Student: One aspartate on a target helix meets three residues of this nanobody at once. The target is an AraC effector-binding domain-containing protein from Parabacteroides.

Target: MPQVSDIRLMVRAEQPVLSARMKASYKDMERLFAEKREVALSLLRPTGVYMTDVPFIIYYDYLDLDIHNLDIEICFPLSTWMEGNESLQSRIIPETKVVHCLFKGDYDEMDYLYGEMTAWIMQKGYEPEGTAYEFYYKKKEQTYEERLTKIVLPVKG

Starting binder: EVQLVESGGGLVKPGGSLRLSCAASGFPVSFRPMAWFRQAPGKEREFVSAIKRSGRTEYADSVKGRFTISRDNAKNSLYLQMNSLRAEDTAVYYCAALSLHPLAGGKYYWGQGTLVTVSS

Predicted complex (target, then binder):
Amino acid sequence: MPQVSDIRLMVRAEQPVLSARMKASYKDMERLFAEKREVALSLLRPTGVYMTDVPFIIYYDYLDLDIHNLDIEICFPLSTWMEGNESLQSRIIPETKVVHCLFKGDYDEMDYLYGEMTAWIMQKGYEPEGTAYEFYYKKKEQTYEERLTKIVLPVKG
Amino acid sequence: EVQLVESGGGLVKPGGSLRLSCAASGFPVSFRPMAWFRQAPGKEREFVSAIKRSGRTEYADSVKGRFTISRDNAKNSLYLQMNSLRAEDTAVYYCAALSLHPLAGGKYYWGQGTLVTVSS
């Protein structure tokens, strides 16, 4: 049961983030994510700024991924804009029309859902932008198959 | 359930041509990176060619200029056009569909293979 929600169109409001754009190997992804998360928490601790959702990764050019040289951005969504540092830059993701779906399961099954979402986008008369956001929700005591991921695909049209 | 079925293998003379087909079921061929690999007797399976979701193609150096990968979305099929065949191209050719999600580290779904023999 990999897909656990309908595929839906929505407009996401502009989103201030602390983020880092980088080239990375798939082997380093969990380490880099953990390191950037610690930086974000350290920057947030002395402020009144809060994260408004779980951290997420933007995959640039998800149609041509090279898992040994990924073009990604690790993002920490904020309640309001704040200044970053040399490790995490501050930026605002603009208001964006997107298609999204909630996925439960093994990451190697997500390629099929990306295909279904892309077909859905085209059937509705839109065009995929070519980037993808993935939000990683964790629950205490989850197995790998019970991991919950929100997939967000910006669209044109 | 991803299923891949190769066809079109056979005996061909050096300098000849052959077109392999791979019928896919369980997913549209445009939704995953697709590839051809080959395995000669006594050797490890080696990369031949790939086509990305975008349509961008890649080739092993040994086949560049002689082989062409393509896909037909209407027939849900992957093809390998092999020209100027040489004895060294003799191998079982495998169609592959790739799951390349970074957090999973990659996974290949394989067909059963089709034998290509280049011999006079």

How should I read the comparisons?

Tutor: That aspartate is Asp111, numbering each chain sequentially rather than by antibody convention. Every structure and binding effect here is computed, not measured. Each mutant carries binder swaps and is compared with the template, the best design so far.

Student: What about Arg56Phe + Lys107Tyr? Arg56 salt-bridges target Asp64, while binder Lys107 has no steady partner.

Tutor: The mutant ranks worse, and its placement is too uncertain to read contacts. Losing the salt bridge may matter, but either swap could be responsible.

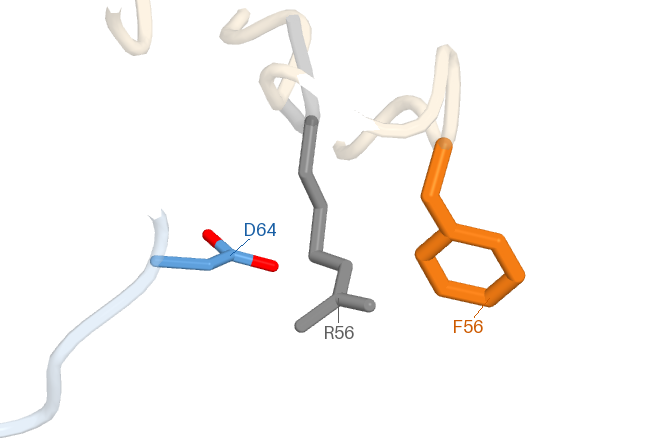
Arg56Phe beside target Asp64, with the old side chain gray, the new orange and the target's residues blue. Each close-up shows one of several predicted models, with close polar atoms joined by dashes; the discussion ignores those that don't recur across predictions.

Student: And Leu100Ser, in CDR3? The leucine's backbone hydrogen-bonds to target Asp111.

Tutor: It is far superior by the score and becomes the template. Serine keeps that bond and adds another to Asp111, which probably helps here. Binder Pro28 and Arg32 also gain contacts, though a few others disappear.

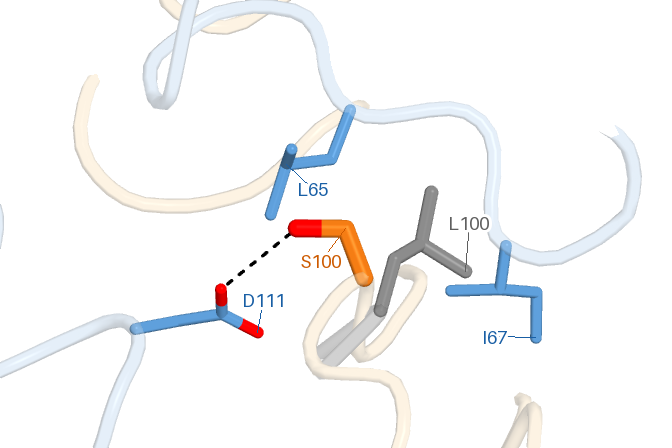
Leu100Ser with target Leu65, Ile67 and Asp111.

Student: Arg32Tyr, in CDR1? Arginine salt-bridges target Asp108 and Asp111 and bonds to Asp108's backbone.

Tutor: It ranks about level, so the template stays. Tyrosine rests against Asp111, and packing may offset the lost charge pairing.

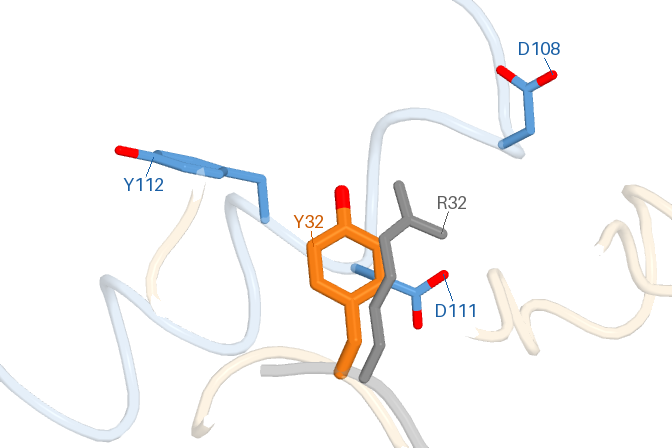
Arg32Tyr with target Asp108, Asp111 and Tyr112.

Student: Arg32Tyr + Gly106Pro replaces that same arginine, plus a CDR3 glycine that grazes target Ile67. What happens?

Tutor: This ranks better, and both swaps carry forward. Tyr32 again meets Asp111, Pro106 lies against target Tyr26 and Ile67, and Ser100 loses its side-chain bond. Since Arg32Tyr alone is neutral, proline likely supplies the gain, through nonpolar contact or a stiffer loop.

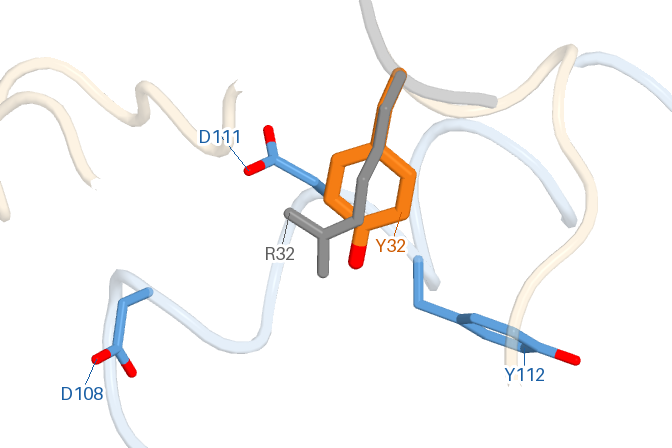
Arg32Tyr in the double mutant, with target Asp108, Asp111 and Tyr112.

Student: Pro28Met? This CDR1 proline leans on target Tyr112.

Tutor: It ranks far worse. Methionine finds no lasting contact, and binder Phe31 loses Tyr112 too. The rigid proline may hold CDR1 against the helix.

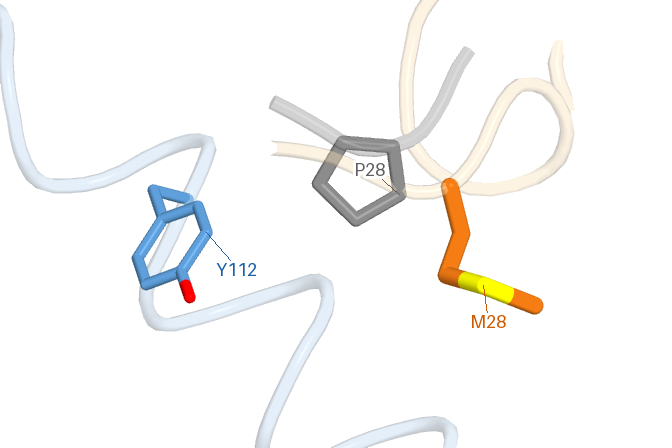
Pro28Met beside target Tyr112.

Student: How about Phe31Tyr + Ser100Leu? Phe31 covers target Tyr112, Gly115 and Glu116; Ser100 touches target Ile67 and bonds to Asp111 through its own backbone.

Tutor: The pair is superior by the score and becomes the template. Tyr31 keeps the packing and adds a hydrogen bond to Glu116, while Leu100 retains only Ile67. The new bond may help, and serine's hydroxyl has already lost its partner, but this comparison cannot separate the swaps.

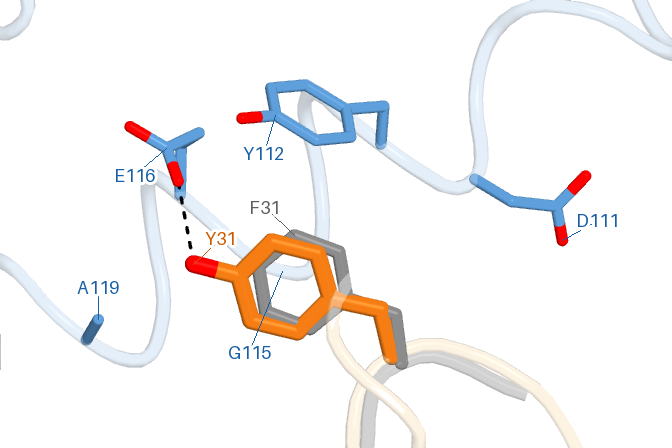
Phe31Tyr with target Tyr112, Gly115 and Glu116.

Student: Tyr31Val + Gly105Leu? Tyr31 has those helix contacts, and Gly105 in CDR3 just brushes target Tyr26.

Tutor: By the score, it is far inferior. Valine touches target Asp111 and Tyr112 but misses Glu116, leucine finds no steady partner, and binder Ala104 loses its contacts. Shorter reach, a disturbed CDR3 or both could explain it.

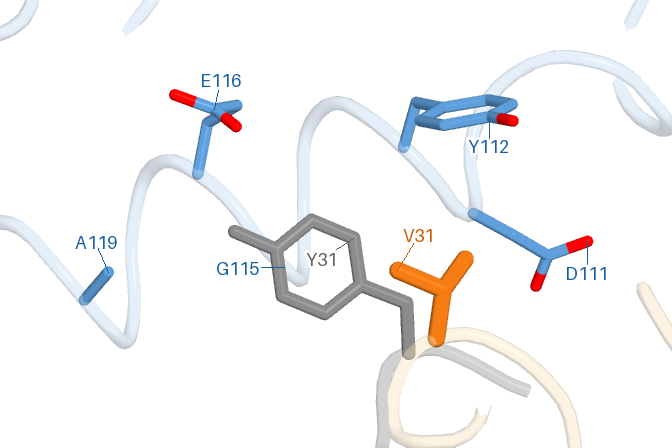
Tyr31Val with target Asp111, Tyr112 and Glu116.

Student: What of Ala104Gly? The alanine sits against target Tyr107 and Asp108.

Tutor: That ranks worse. Glycine only skims Tyr107, suggesting that even one methyl group provides useful packing or restrains the loop.

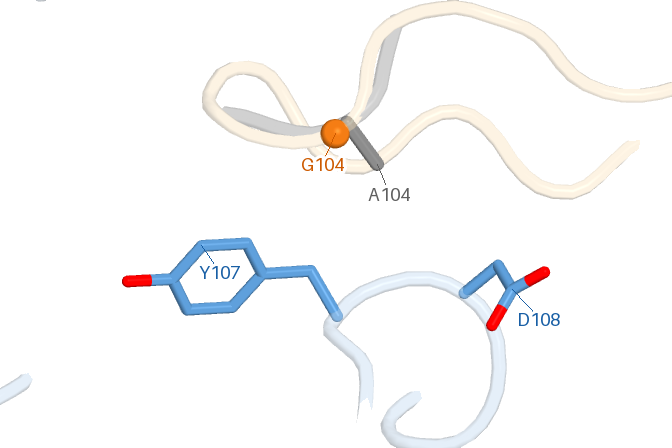
Ala104Gly with target Tyr107 and Asp108.

Student: His101Ile? This CDR3 histidine contacts target Tyr107 and hydrogen-bonds to Glu134.

Tutor: The mutant is inferior by the score. Isoleucine touches target Tyr107, Met110, Asp111 and Tyr114, but cannot bond to Glu134. Broader packing apparently fails to replace a polar partner for that carboxylate.

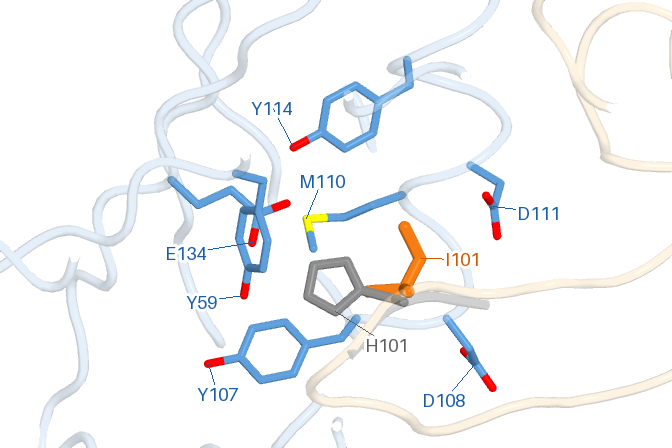
His101Ile with target Tyr107, Met110, Tyr114 and Glu134.

Student: And Leu100Arg, where leucine rests on target Ile67?

Tutor: It ranks worse. The backbone bond to Asp111 returns, but the Ile67 contact goes, and binder Pro102 and Leu103 both leave target Met29. A long, charged side chain may unsettle the loop tip.

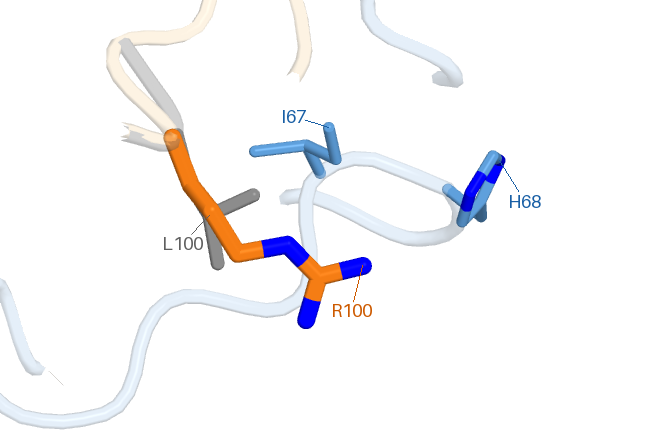
Leu100Arg with target Ile67 and His68.

Student: Ser54Thr + Leu103Arg? Ser54 in CDR2 hydrogen-bonds to target Asp64; Leu103 nestles among target Met29, Tyr107 and Tyr136.

Tutor: Together they rank far worse. Threonine loses the bond and hardly reaches target Leu63, while arginine keeps leucine's neighbors. Placing a charge in that largely nonpolar pocket may be costly, as may loosening CDR2.

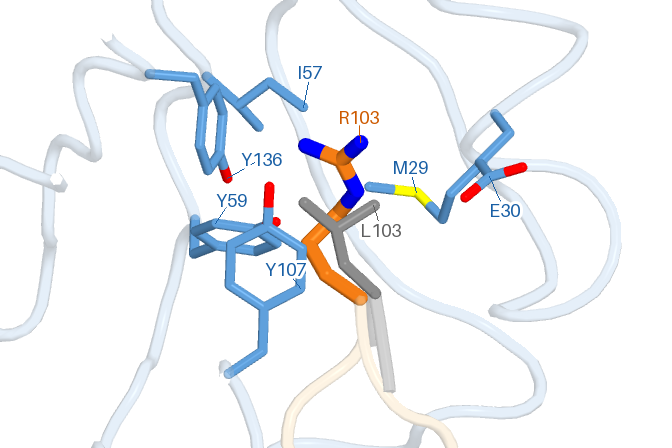
Leu103Arg with target Met29, Tyr107 and Tyr136.

Student: What does Tyr31Phe do alone? Tyrosine lies along the helix and bonds to target Glu116.

Tutor: It is inferior by the score. Phenylalanine still covers target Tyr112, Gly115 and Glu116 but makes no hydrogen bond, which points to the hydroxyl as useful.

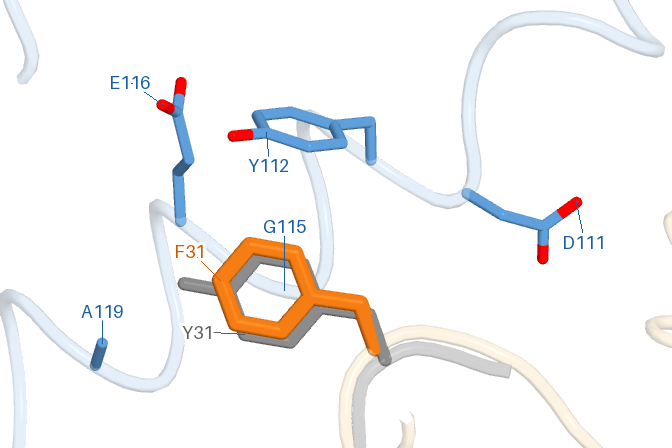
Tyr31Phe with target Tyr112, Gly115 and Glu116.

Student: Lys52Leu + Ala104Met? Lys52 in CDR2 touches target Asp64 and bonds to its backbone; Ala104 meets target Tyr107 and Asp108.

Tutor: This mutant ranks far worse. Leucine touches Asp64 without bonding, methionine trades Asp108 for target Tyr144, and binder Arg56 loses its salt bridge. Lost polar contacts and extra bulk are both plausible causes.

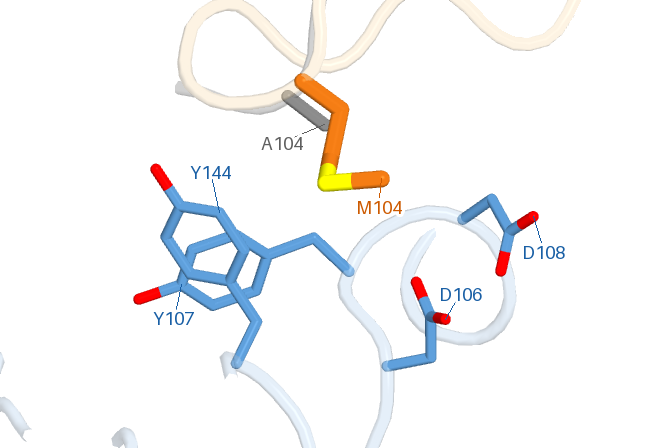
Ala104Met with target Tyr107, Asp108 and Tyr144.

Student: Tyr31Val + Ser54Phe? The old residues hydrogen-bond to target Glu116 and Asp64, respectively.

Tutor: The combination is far inferior by the score. No reliable arrangement emerges, so contacts cannot explain it, though neither new side chain can form those bonds.

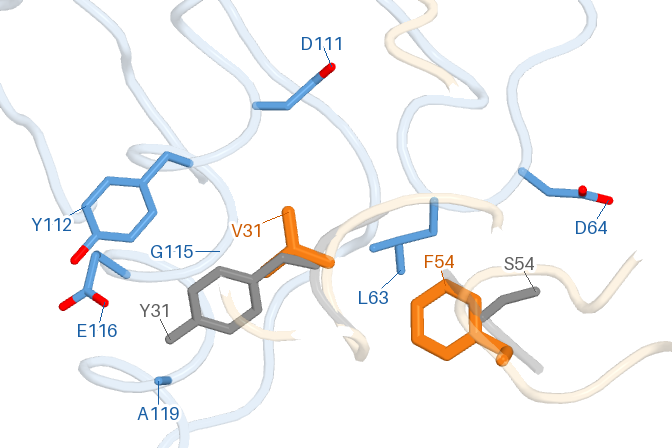
Tyr31Val + Ser54Phe with target Leu63, Asp64, Tyr112 and Glu116.

Student: How about Tyr31His + Pro102Val? Tyr31 bonds to target Glu116, and Pro102 fits among target Met29, Tyr59, Leu65 and Leu70.

Tutor: It ranks far worse. Histidine preserves the Glu116 bond. Valine keeps Tyr59 and Leu70 and gains target Tyr26, but loses Met29 and Leu65. A reshaped CDR3 tip may be responsible, although histidine's smaller ring could contribute.

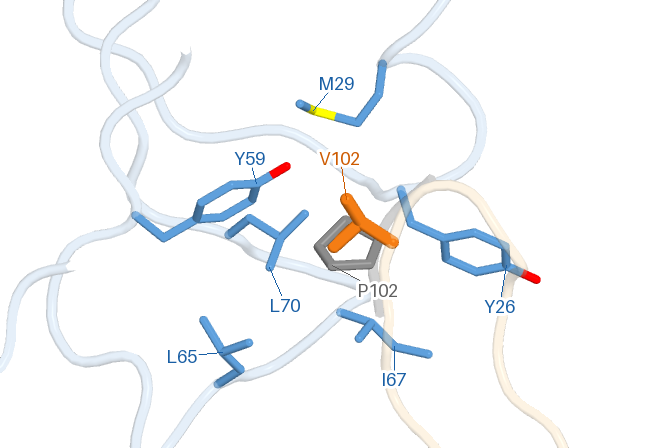
Pro102Val with target Tyr26, Met29, Tyr59, Leu65 and Leu70.

Student: And Tyr31Ile, replacing the ring over target Tyr112, Gly115 and Glu116?

Tutor: That ranks worse. Isoleucine reaches only target Asp111 and Tyr112, so hydrophobic bulk seems a poor substitute for a ring with a hydroxyl.

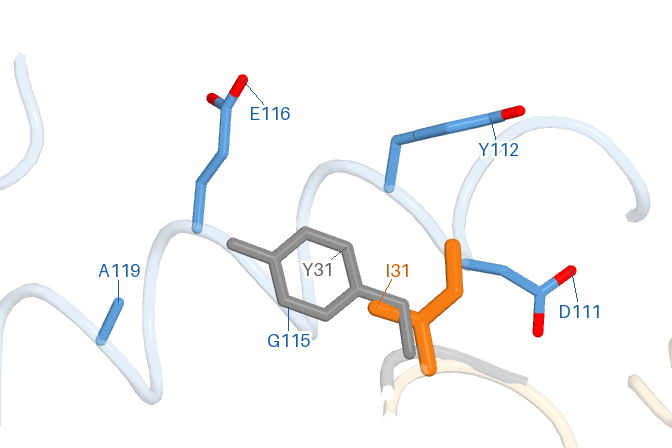
Tyr31Ile with target Asp111, Tyr112, Gly115 and Glu116.

Student: Which design ranks highest overall?

Tutor: The one carrying Phe31Tyr + Arg32Tyr + Gly106Pro, with position 100 back at leucine. It ranks far better than the start, and its interface is predicted with confidence.

Its sequence: EVQLVESGGGLVKPGGSLRLSCAASGFPVSYYPMAWFRQAPGKEREFVSAIKRSGRTEYADSVKGRFTISRDNAKNSLYLQMNSLRAEDTAVYYCAALSLHPLAGPKYYWGQGTLVTVSS

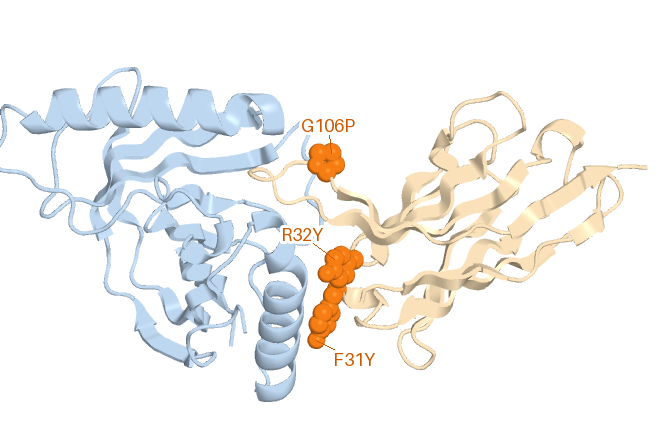
The whole final complex, target pale blue and binder pale orange, with side chains that differ from the start as orange spheres.

Student: So what does this target want from a binder?

Tutor: The predictions favor polar partners for its acidic residues: binder Tyr31 for target Glu116, His101 for Glu134, Arg53 and Ser99 for Asp111, and Lys107 for Asp108. Binder Lys52, Ser54 and Arg56 surround target Asp64. Single swaps support Tyr31 and His101; the rest rely on contacts or paired swaps.

They also favor compact nonpolar packing: binder Pro28 on target Tyr112, Pro102 and Leu103 around Met29, Ala104 on Tyr107, and Pro106 on Tyr26 and Ile67. Binder position 32 accepts arginine or tyrosine, while the choice of serine or leucine at 100 may depend on its neighbors.

For predicted binding, avoid replacing Pro28 with a long flexible chain, stripping Tyr31's hydroxyl or Ala104's methyl, making 101 aliphatic, or putting arginine at 100. Paired swaps also caution, less firmly, against charge at 103, bulk at 104 and nonpolar replacements facing target Asp64.